Researcher: The target is a HesB/YadR/YfhF family protein from Bacillaceae. Its site spans several strands, a helix and nearby loops, and the binder is an antibody Fv.

Target: MTIKIDQEAFKWFEREFDTPKPFHIRLYPQYAGFGDKNKGYSLAFSLETPAIAAEQQIIDGITFYVESNDTWFFNETDVEIKYSDTAGEIFTKYNEHH

Starting binder: VH: QVQLVQSGAEVRKPGASTKVSCKASGYTFTSYNMHWVRQAPGQGLEWMGIIYLYNGRKTYAQKLQGRVTMTRDTSTSTVYMELSSLRSEDTAVYYCARVLSPDPEFPFVLAYWGQGTLVTVSS VL: QSVLTQPSSVSGTPGQRVTISCSGSSSYIGRIDVNWYQQLPGTAPKLLIYGNDERPSGVPDRFSGSKSGTSASLAISGLQSEDEADYYCAARNGYVNRGVFGGGTKLTVL

Folding the sequences together gives this model.
Amino acid sequence: MTIKIDQEAFKWFEREFDTPKPFHIRLYPQYAGFGDKNKGYSLAFSLETPAIAAEQQIIDGITFYVESNDTWFFNETDVEIKYSDTAGEIFTKYNEHH
Amino acid sequence: QVQLVQSGAEVRKPGASTKVSCKASGYTFTSYNMHWVRQAPGQGLEWMGIIYLYNGRKTYAQKLQGRVTMTRDTSTSTVYMELSSLRSEDTAVYYCARVLSPDPEFPFVLAYWGQGTLVTVSS
Amino acid sequence: QSVLTQPSSVSGTPGQRVTISCSGSSSYIGRIDVNWYQQLPGTAPKLLIYGNDERPSGVPDRFSGSKSGTSASLAISGLQSEDEADYYCAARNGYVNRGVFGGGTKLTVL
């Protein structure tokens, strides 16, 4: 699996976390909720120092990483984090390898 | 039964810090995450952050990043919220609130609330 | 203001049905469950609805919640004078796990 952050999404992370570099952003699965029958997990981000990273990408003083215990969520996919100018928000894409 | 008992009201000067405690009882303390929420006089609820009690991990509201610190003491079943560099707009009732379920599927369902702690910031 | 938008006030008479709306971006309501809280004057908030439409034990069935797209709604049927309170919707940002409350709606029972 790989982590790809496009340039505009990277700027969104700089604004959102607003903390002195260097710092670490954990990519992790979180549950989407019970009430709408959605049983799936979705990608989330938090400001955390790695314990045991399985994959990481370092861009301009920010480390984006996945913990080894979370690799099950990605299931042999690549993750792209992109930015929608229209929505003014980031969004994620998963690209299957196999 | 779940109980969350908070420390008493405080008066602080601008630039000082405050540390509010929330003592939990009636459940397995480390199994449930704790949130802090504040409410300025005449205003709505403002989420401040969460502390994950199993491992001590925290996530704070963006506007409070750098000024707020949440800690836990598992030996006394107590969580703490410390807010530094106080300003008059930090005058509020501060609540601790426990999640409904240990299930990570319900991270922001605040089922049990402390009684609130008024912190007044005045010169 | 808040990223979750509620009307500042609503009113009704006993026995009526009232609704309180909560709207937000796809990052909040479109992606993540909405919860509702009731706050009676001078008291701590109380969980009223979670998971868009679930009632915790002890909440009467005249309270109901729903979500469609980026809008959520709390409905109160059979309105009673003790329902006079402030009501808040709440959600989290689905990307960064930060909570948010709507601005609150004051319900007046006439």

Modeller: The structures and outcomes here are model predictions, plausible but unconfirmed by measurement. HC and LC mark the antibody's heavy and light chains, each numbered sequentially, and unmarked residues are the target's. Each round is compared with the parent, the best design so far.

Researcher: What does HC E105D + LC S27T + LC R98D do? HC Glu105 rests on Tyr31 and Phe34, LC Ser27 hydrogen-bonds to Glu89, and LC Arg98 forms a salt bridge with Glu16.

Modeller: Predicted affinity falls, and the complex has no reliable pose. An aspartate facing Glu16 may turn attraction into repulsion, though the other changes could contribute.

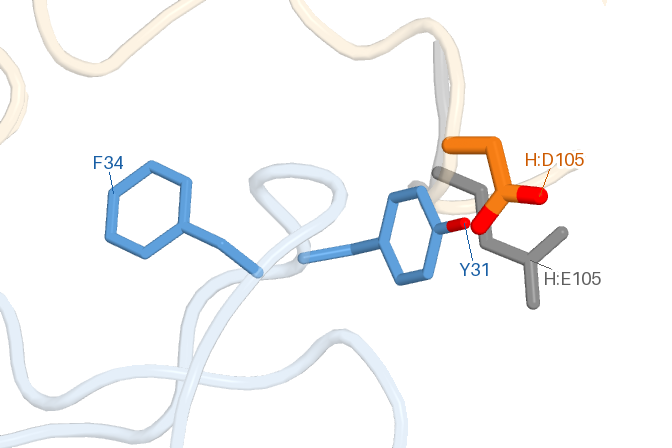
HC E105D near Tyr31 and Phe34, with the old side chain gray, the new one orange and target residues blue. In every panel, a dashed line is a polar contact in that particular model; only those that persist from model to model count as bonds in the text.

Researcher: And HC P104V + LC G51R + LC Y95R? HC Pro104 grazes Tyr31 and LC Gly51 has no steady contact. LC Tyr95, in CDR-L3, lies against Phe45 and Ile90 and hydrogen-bonds to their backbones.

Modeller: That is a predicted loss, with the placement uncertain. Arginine probably suits this hydrophobic patch poorly.

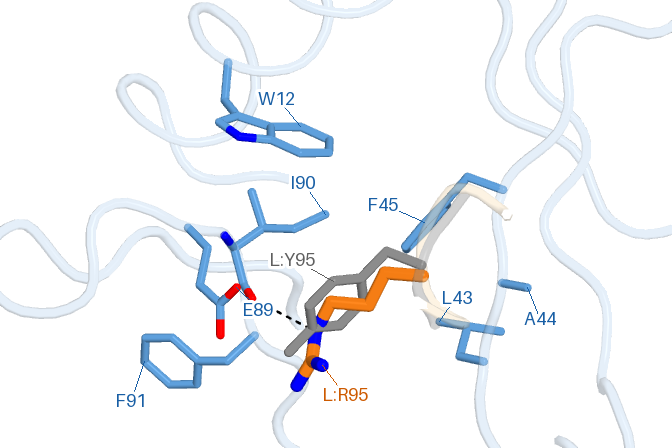
LC Y95R beside Trp12, Phe45 and Ile90.

Researcher: What about LC D53G + LC Y95S? LC Asp53 lacks a steady contact, while LC Tyr95 sits as before.

Modeller: It is expected to be a weaker binder, again without a dependable pose. Both rounds remove the tyrosine, suggesting that its ring matters against Phe45 and Ile90.

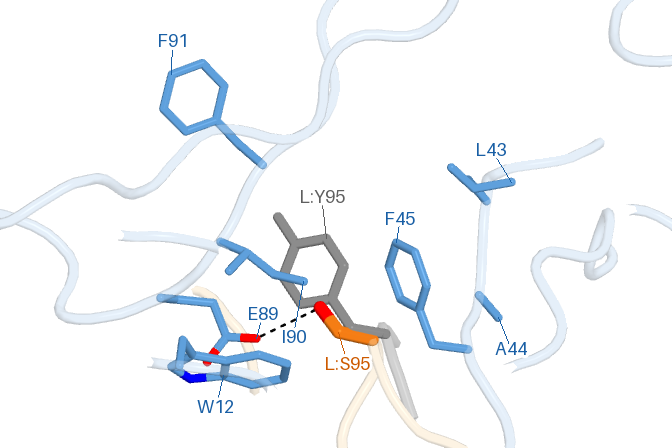
LC Y95S beside Trp12, Phe45 and Ile90.

Researcher: Next is HC S31D + LC N97P. HC Ser31 has no lasting contact, and LC Asn97 hydrogen-bonds to Tyr28.

Modeller: Predicted affinity rises, and this becomes the parent. LC Pro97 packs against Tyr28 and HC Asp31 stays clear, while LC Val96 loses Trp12. Proline may stiffen CDR-L3 in a useful shape, but neither change is tested alone.

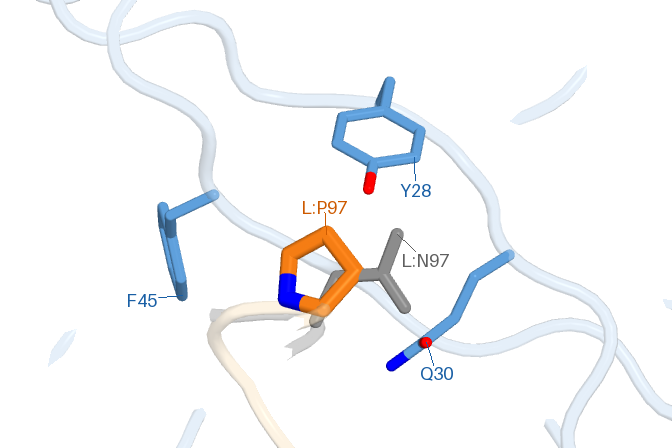
LC N97P near Tyr28, Gln30 and Phe45.

Researcher: How does HC R57I + LC S27A fare? HC Arg57, in CDR-H2, forms a salt bridge with Glu48 close to the like-charged Arg26. LC Ser27 bonds to Glu89.

Modeller: The predicted loss is large, and no clear pose emerges. Neither new side chain can hydrogen-bond to a glutamate, which likely outweighs any relief from repulsion by Arg26.

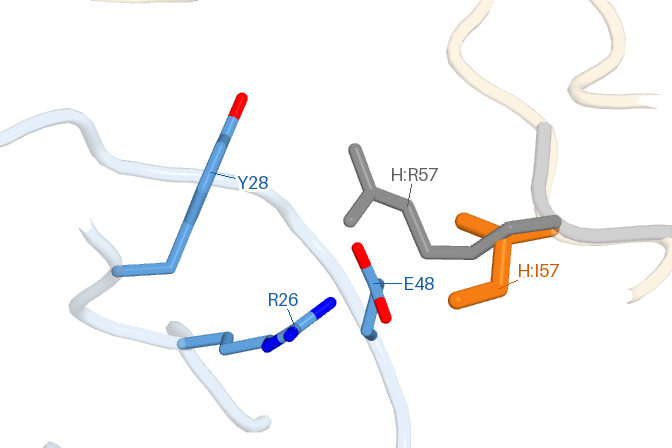
HC R57I near Arg26, Tyr28 and Glu48, laid onto the parent's pose.

Researcher: And HC R57I + LC V96Q? Besides the arginine at Glu48, this replaces a valine nestled against Glu16 and Phe17.

Modeller: Predicted affinity drops steeply, leaving the docking unresolved. The lost salt bridge is the common suspect, although polar glutamine may also fit badly against the helix.

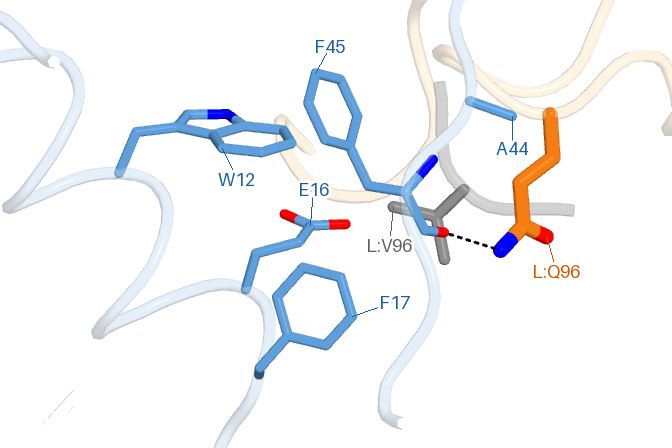
LC V96Q near Trp12, Glu16 and Phe17.

Researcher: What of LC Y28F + LC R31G + LC P97F? LC Tyr28 has no steady partner, LC Arg31 brushes Glu89, and LC Pro97 leans on the target's Tyr28.

Modeller: Expect a much weaker binder, with no trustworthy pose. Phenylalanine may crowd the strand surface, or glycine may loosen CDR-L1.

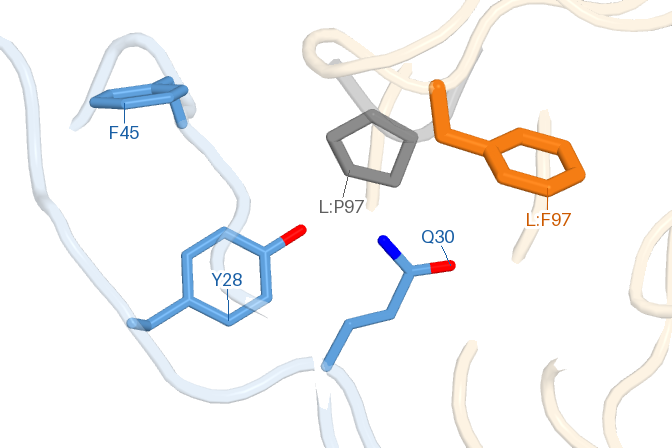
LC P97F near the target's Tyr28, Gln30 and Phe45.

Researcher: Then HC T59L + HC P104Y + HC E105Y? HC Thr59 skims Ser46, and the other two, in CDR-H3, press on Tyr31.

Modeller: A large predicted loss follows, and the model cannot settle the complex. Adjacent tyrosines may be too bulky here, and losing proline could reshape the loop.

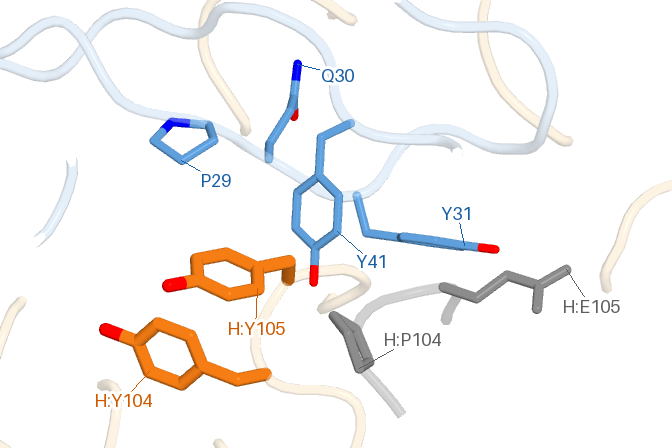
HC P104Y + HC E105Y near Gln30 and Tyr31, laid onto the parent's pose.

Researcher: What happens with HC R57Y + HC T59N? The arginine pairs with Glu48, and the threonine just reaches Ser46.

Modeller: Predicted affinity falls sharply, with the pose in doubt. Tyrosine can donate a hydrogen bond but has no positive charge, which may be what Glu48 needs.

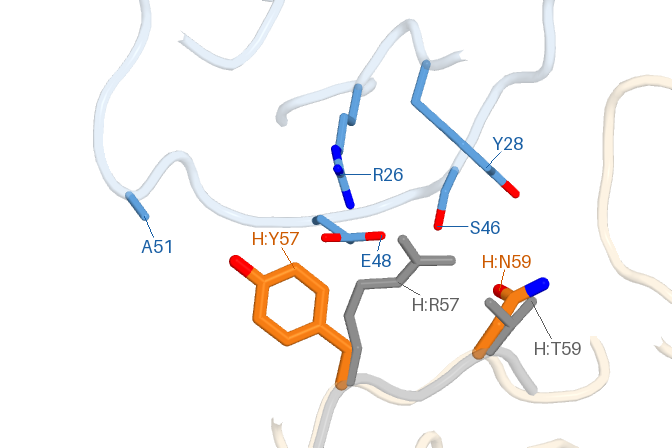
HC R57Y + HC T59N near Arg26, Ser46 and Glu48, laid onto the parent's pose.

Researcher: And HC Y54D + HC S101G + LC R31K? Neither HC residue holds a contact, and LC Arg31 only grazes Glu89.

Modeller: This is expected to be a stronger binder and takes over as parent. LC Lys31 packs against Phe34, LC Val96 regains Trp12, and LC Pro97 moves from Tyr28 to Ala44, while HC Glu105 leaves Tyr31. The new HC residues stay out of contact. Better light-chain packing is a possible cause.

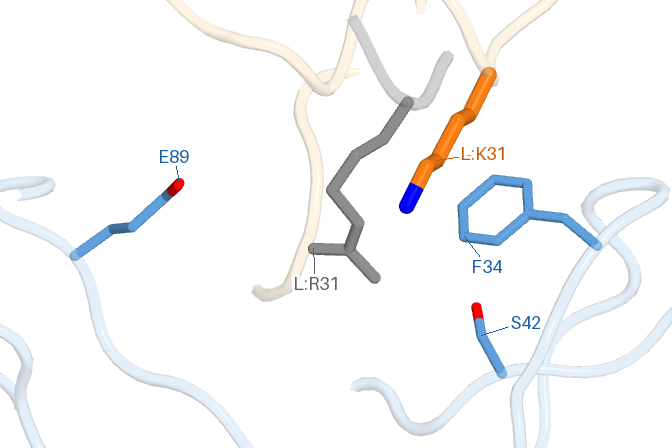
LC R31K near Phe34, Ser42 and Glu89.

Researcher: How about HC L100P + HC G101S + LC G94Y? Only LC Gly94 has a steady contact, a backbone hydrogen bond to Gln30.

Modeller: The result is a predicted loss. LC Tyr94 keeps that bond, but the pose shifts: LC Lys31 loses Phe34, LC Val96 loses Trp12, and HC Gln62 loses its bond to the Arg15 backbone. The proline might distort CDR-H3 without touching the target.

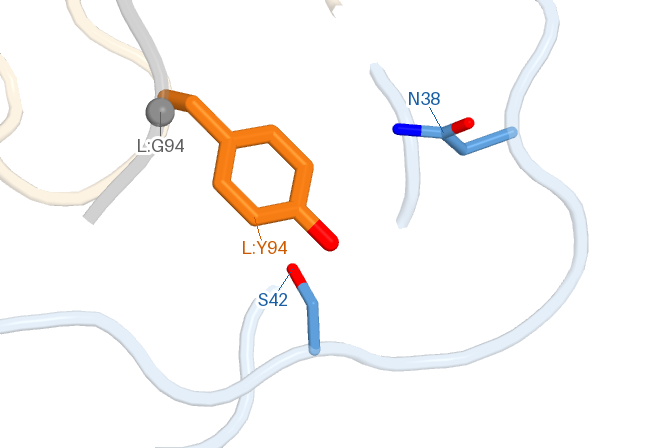
LC G94Y near Asn38 and Ser42.

Researcher: Next, HC R57Q + LC Y28F + LC I32L? HC Arg57 pairs with Glu48, and both LC residues now rest on Phe34.

Modeller: It is predicted to bind far more weakly, with no convincing placement. Every neutral replacement for HC Arg57 so far accompanies a large predicted loss, pointing to its charge, though always alongside other changes.

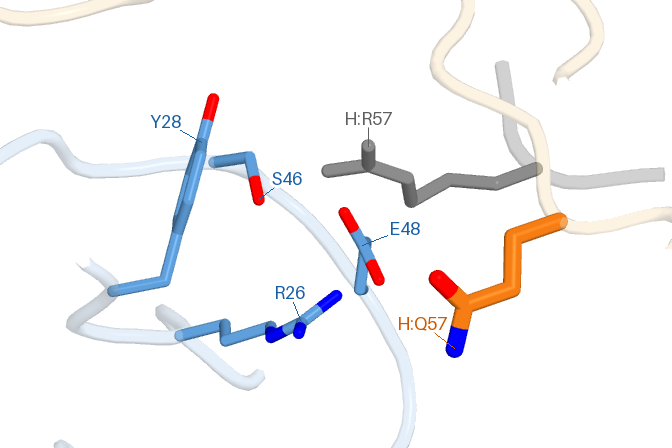
HC R57Q near Arg26, Tyr28 and Glu48.

Researcher: And HC D103S + LC N52D + LC G94Y? The first two have no steady contacts, and the glycine's backbone bonds to Gln30.

Modeller: Predicted affinity is essentially unchanged, so the parent stays. In a shifted pose, LC Tyr94 keeps Gln30 and meets Ser42, HC Phe106 reaches Phe34, and LC Ser26 bonds to Glu89. LC Lys31 loses Phe34 and HC Gln62 loses its Glu16 backbone bond, so the effects may cancel.

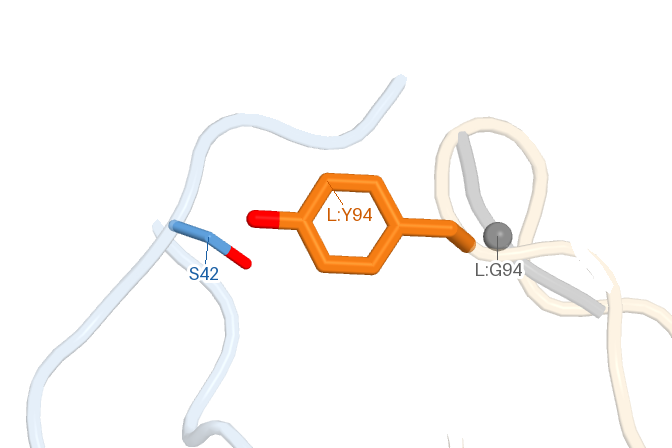
LC G94Y beside Ser42.

Researcher: What does HC L100P + LC I32G do? HC Leu100 makes no lasting contact, while LC Ile32 lies against Phe34.

Modeller: It brings a large predicted loss and an undetermined pose. Glycine offers Phe34 no side chain, and the proline may again disturb CDR-H3.

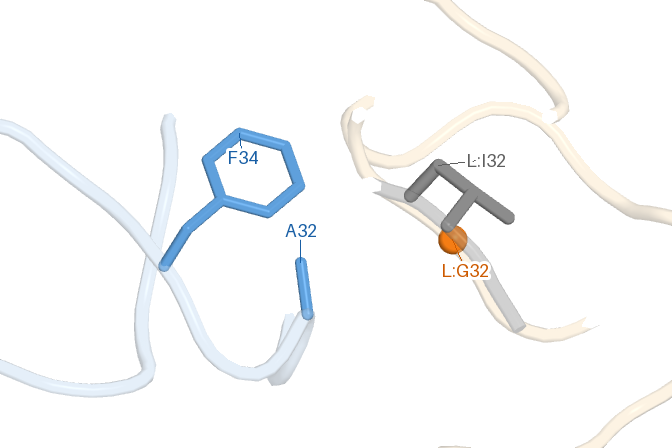
LC I32G near Ala32 and Phe34, laid onto the parent's pose.

Researcher: What about HC G56D + LC N93G + LC G94Y? Of these, only LC Gly94 steadily engages the target, at Gln30.

Modeller: Predicted affinity rises, giving a new parent. LC Tyr94 keeps Gln30 and hydrogen-bonds to Ser42. As the pose shifts, HC Arg57 gains Tyr28 and HC Pro104 gains Ala32, while contacts from HC Gln62 to Arg15, LC Lys31 to Phe34 and LC Val96 to Glu16 go. The tyrosine's mixed outcomes suggest that context matters, and the neighbouring glycine may let it settle.

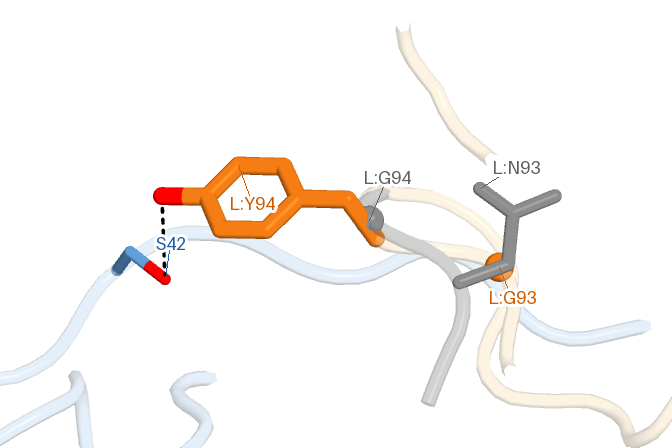
LC N93G + LC G94Y beside Ser42.

Researcher: And HC G101S + HC P107E + LC D33N? None of these has a steady contact in the parent.

Modeller: That is a predicted gain, and it is carried forward. The new residues also stay clear. LC Val96 recovers Glu16, while LC Tyr28 loses a bond to it, HC Pro104 leaves Ala32 and HC Arg57 stops packing against the target's Tyr28. These contacts do not explain the gain.

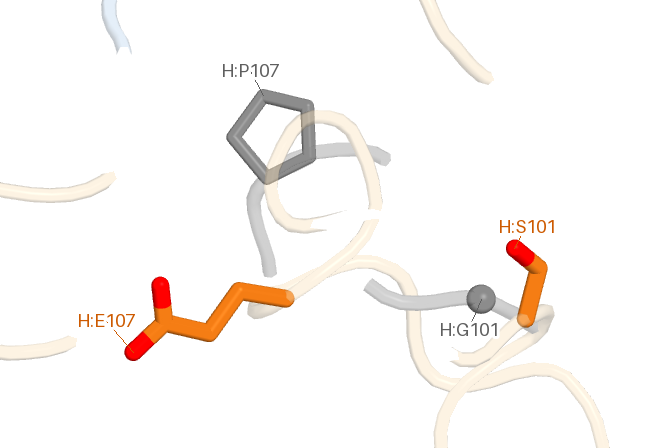
HC G101S + HC P107E, with the old binder laid onto the new pose and no target residue close enough to draw.

Researcher: How does HC E105R + LC Y95N + LC P97K compare? HC Glu105 is back on Tyr31, LC Tyr95 holds Phe45 and Ile90, and LC Pro97 touches Ala44.

Modeller: It is expected to be a weaker binder. HC Arg105 loses Tyr31, and LC Asn95 keeps Phe45 but not Ile90. LC Lys97 forms a salt bridge with Glu48, though close to Arg26, and HC Arg57 gains one with Glu67. The new charge pairs apparently cannot repay the lost packing.

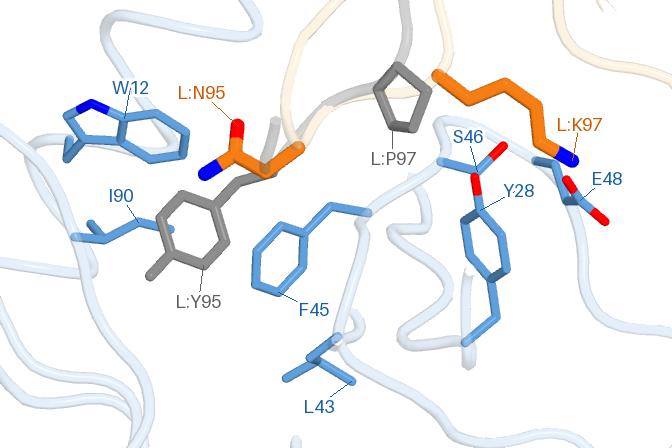
LC Y95N + LC P97K near Arg26, Phe45, Glu48 and Ile90.

Researcher: And LC S27G + LC Y95P + LC R98A? LC Ser27 bonds to Glu89, LC Tyr95 is as before, and LC Arg98 bonds to the Glu16 backbone and lies on Phe17.

Modeller: Predicted affinity falls a long way. LC Pro95 packs against Trp12, Phe45 and Ile90, but the Ile90 backbone bond is gone. LC Gly27 scarcely reaches Glu89, LC Ala98 loses the helix, and LC Tyr94 loses its Gln30 bond. Packing alone probably cannot replace these hydrogen bonds.

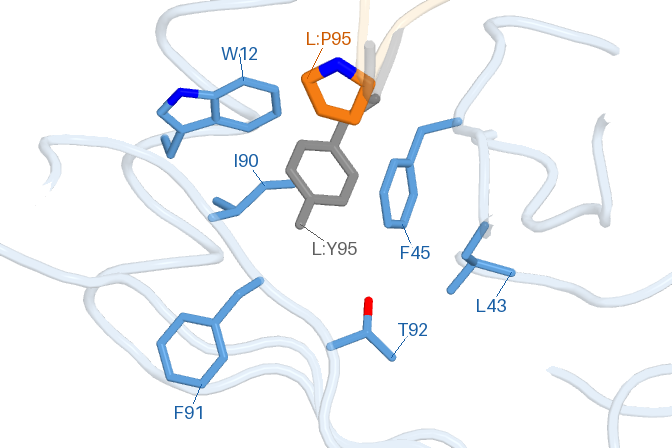
LC Y95P beside Trp12, Phe45 and Ile90.

Researcher: Which design is best overall?

Modeller: The parent from the HC G101S + HC P107E + LC D33N round. It has a confidently modelled interface and is expected to be a much stronger binder than the start.

Final binder: VH: QVQLVQSGAEVRKPGASTKVSCKASGYTFTDYNMHWVRQAPGQGLEWMGIIYLDNDRKTYAQKLQGRVTMTRDTSTSTVYMELSSLRSEDTAVYYCARVLSPDPEFEFVLAYWGQGTLVTVSS VL: QSVLTQPSSVSGTPGQRVTISCSGSSSYIGKINVNWYQQLPGTAPKLLIYGNDERPSGVPDRFSGSKSGTSASLAISGLQSEDEADYYCAARGYYVPRGVFGGGTKLTVL

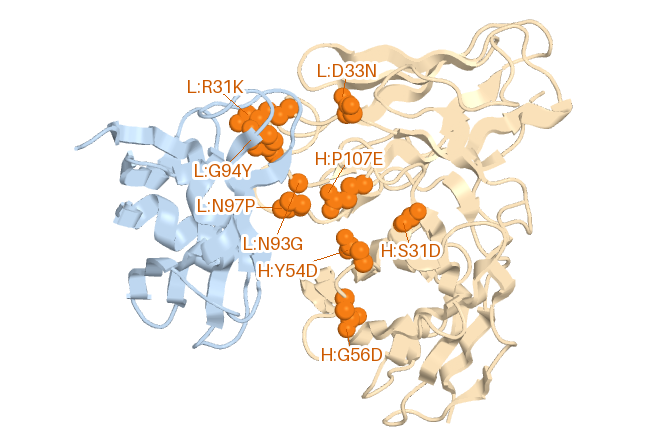
The whole final complex, with the target pale blue, the binder pale orange and side chains that differ from the start as orange spheres.

Researcher: What does this target want from a binder?

Modeller: The predictions favor an interface centred on CDR-L3. LC Tyr95 supplies a ring and hydrogen bonds for Phe45 and Ile90, LC Val96 a small hydrophobe for Trp12 and Phe17, and LC Pro97 compact packing on Ala44. LC Arg98 reaches the Glu16 backbone, and LC Tyr94, beside a glycine, bonds to Gln30 and Ser42. Around that core, they favor the positive HC Arg57 at Glu48, the hydroxyl of LC Ser27 at Glu89, and HC Glu105 against Tyr31.

They disfavor neutralizing HC Arg57, replacing LC Tyr95 or LC Arg98, putting proline at HC 100, and adding bulk near Tyr31. Since every round combines changes, each single-position preference remains an inference.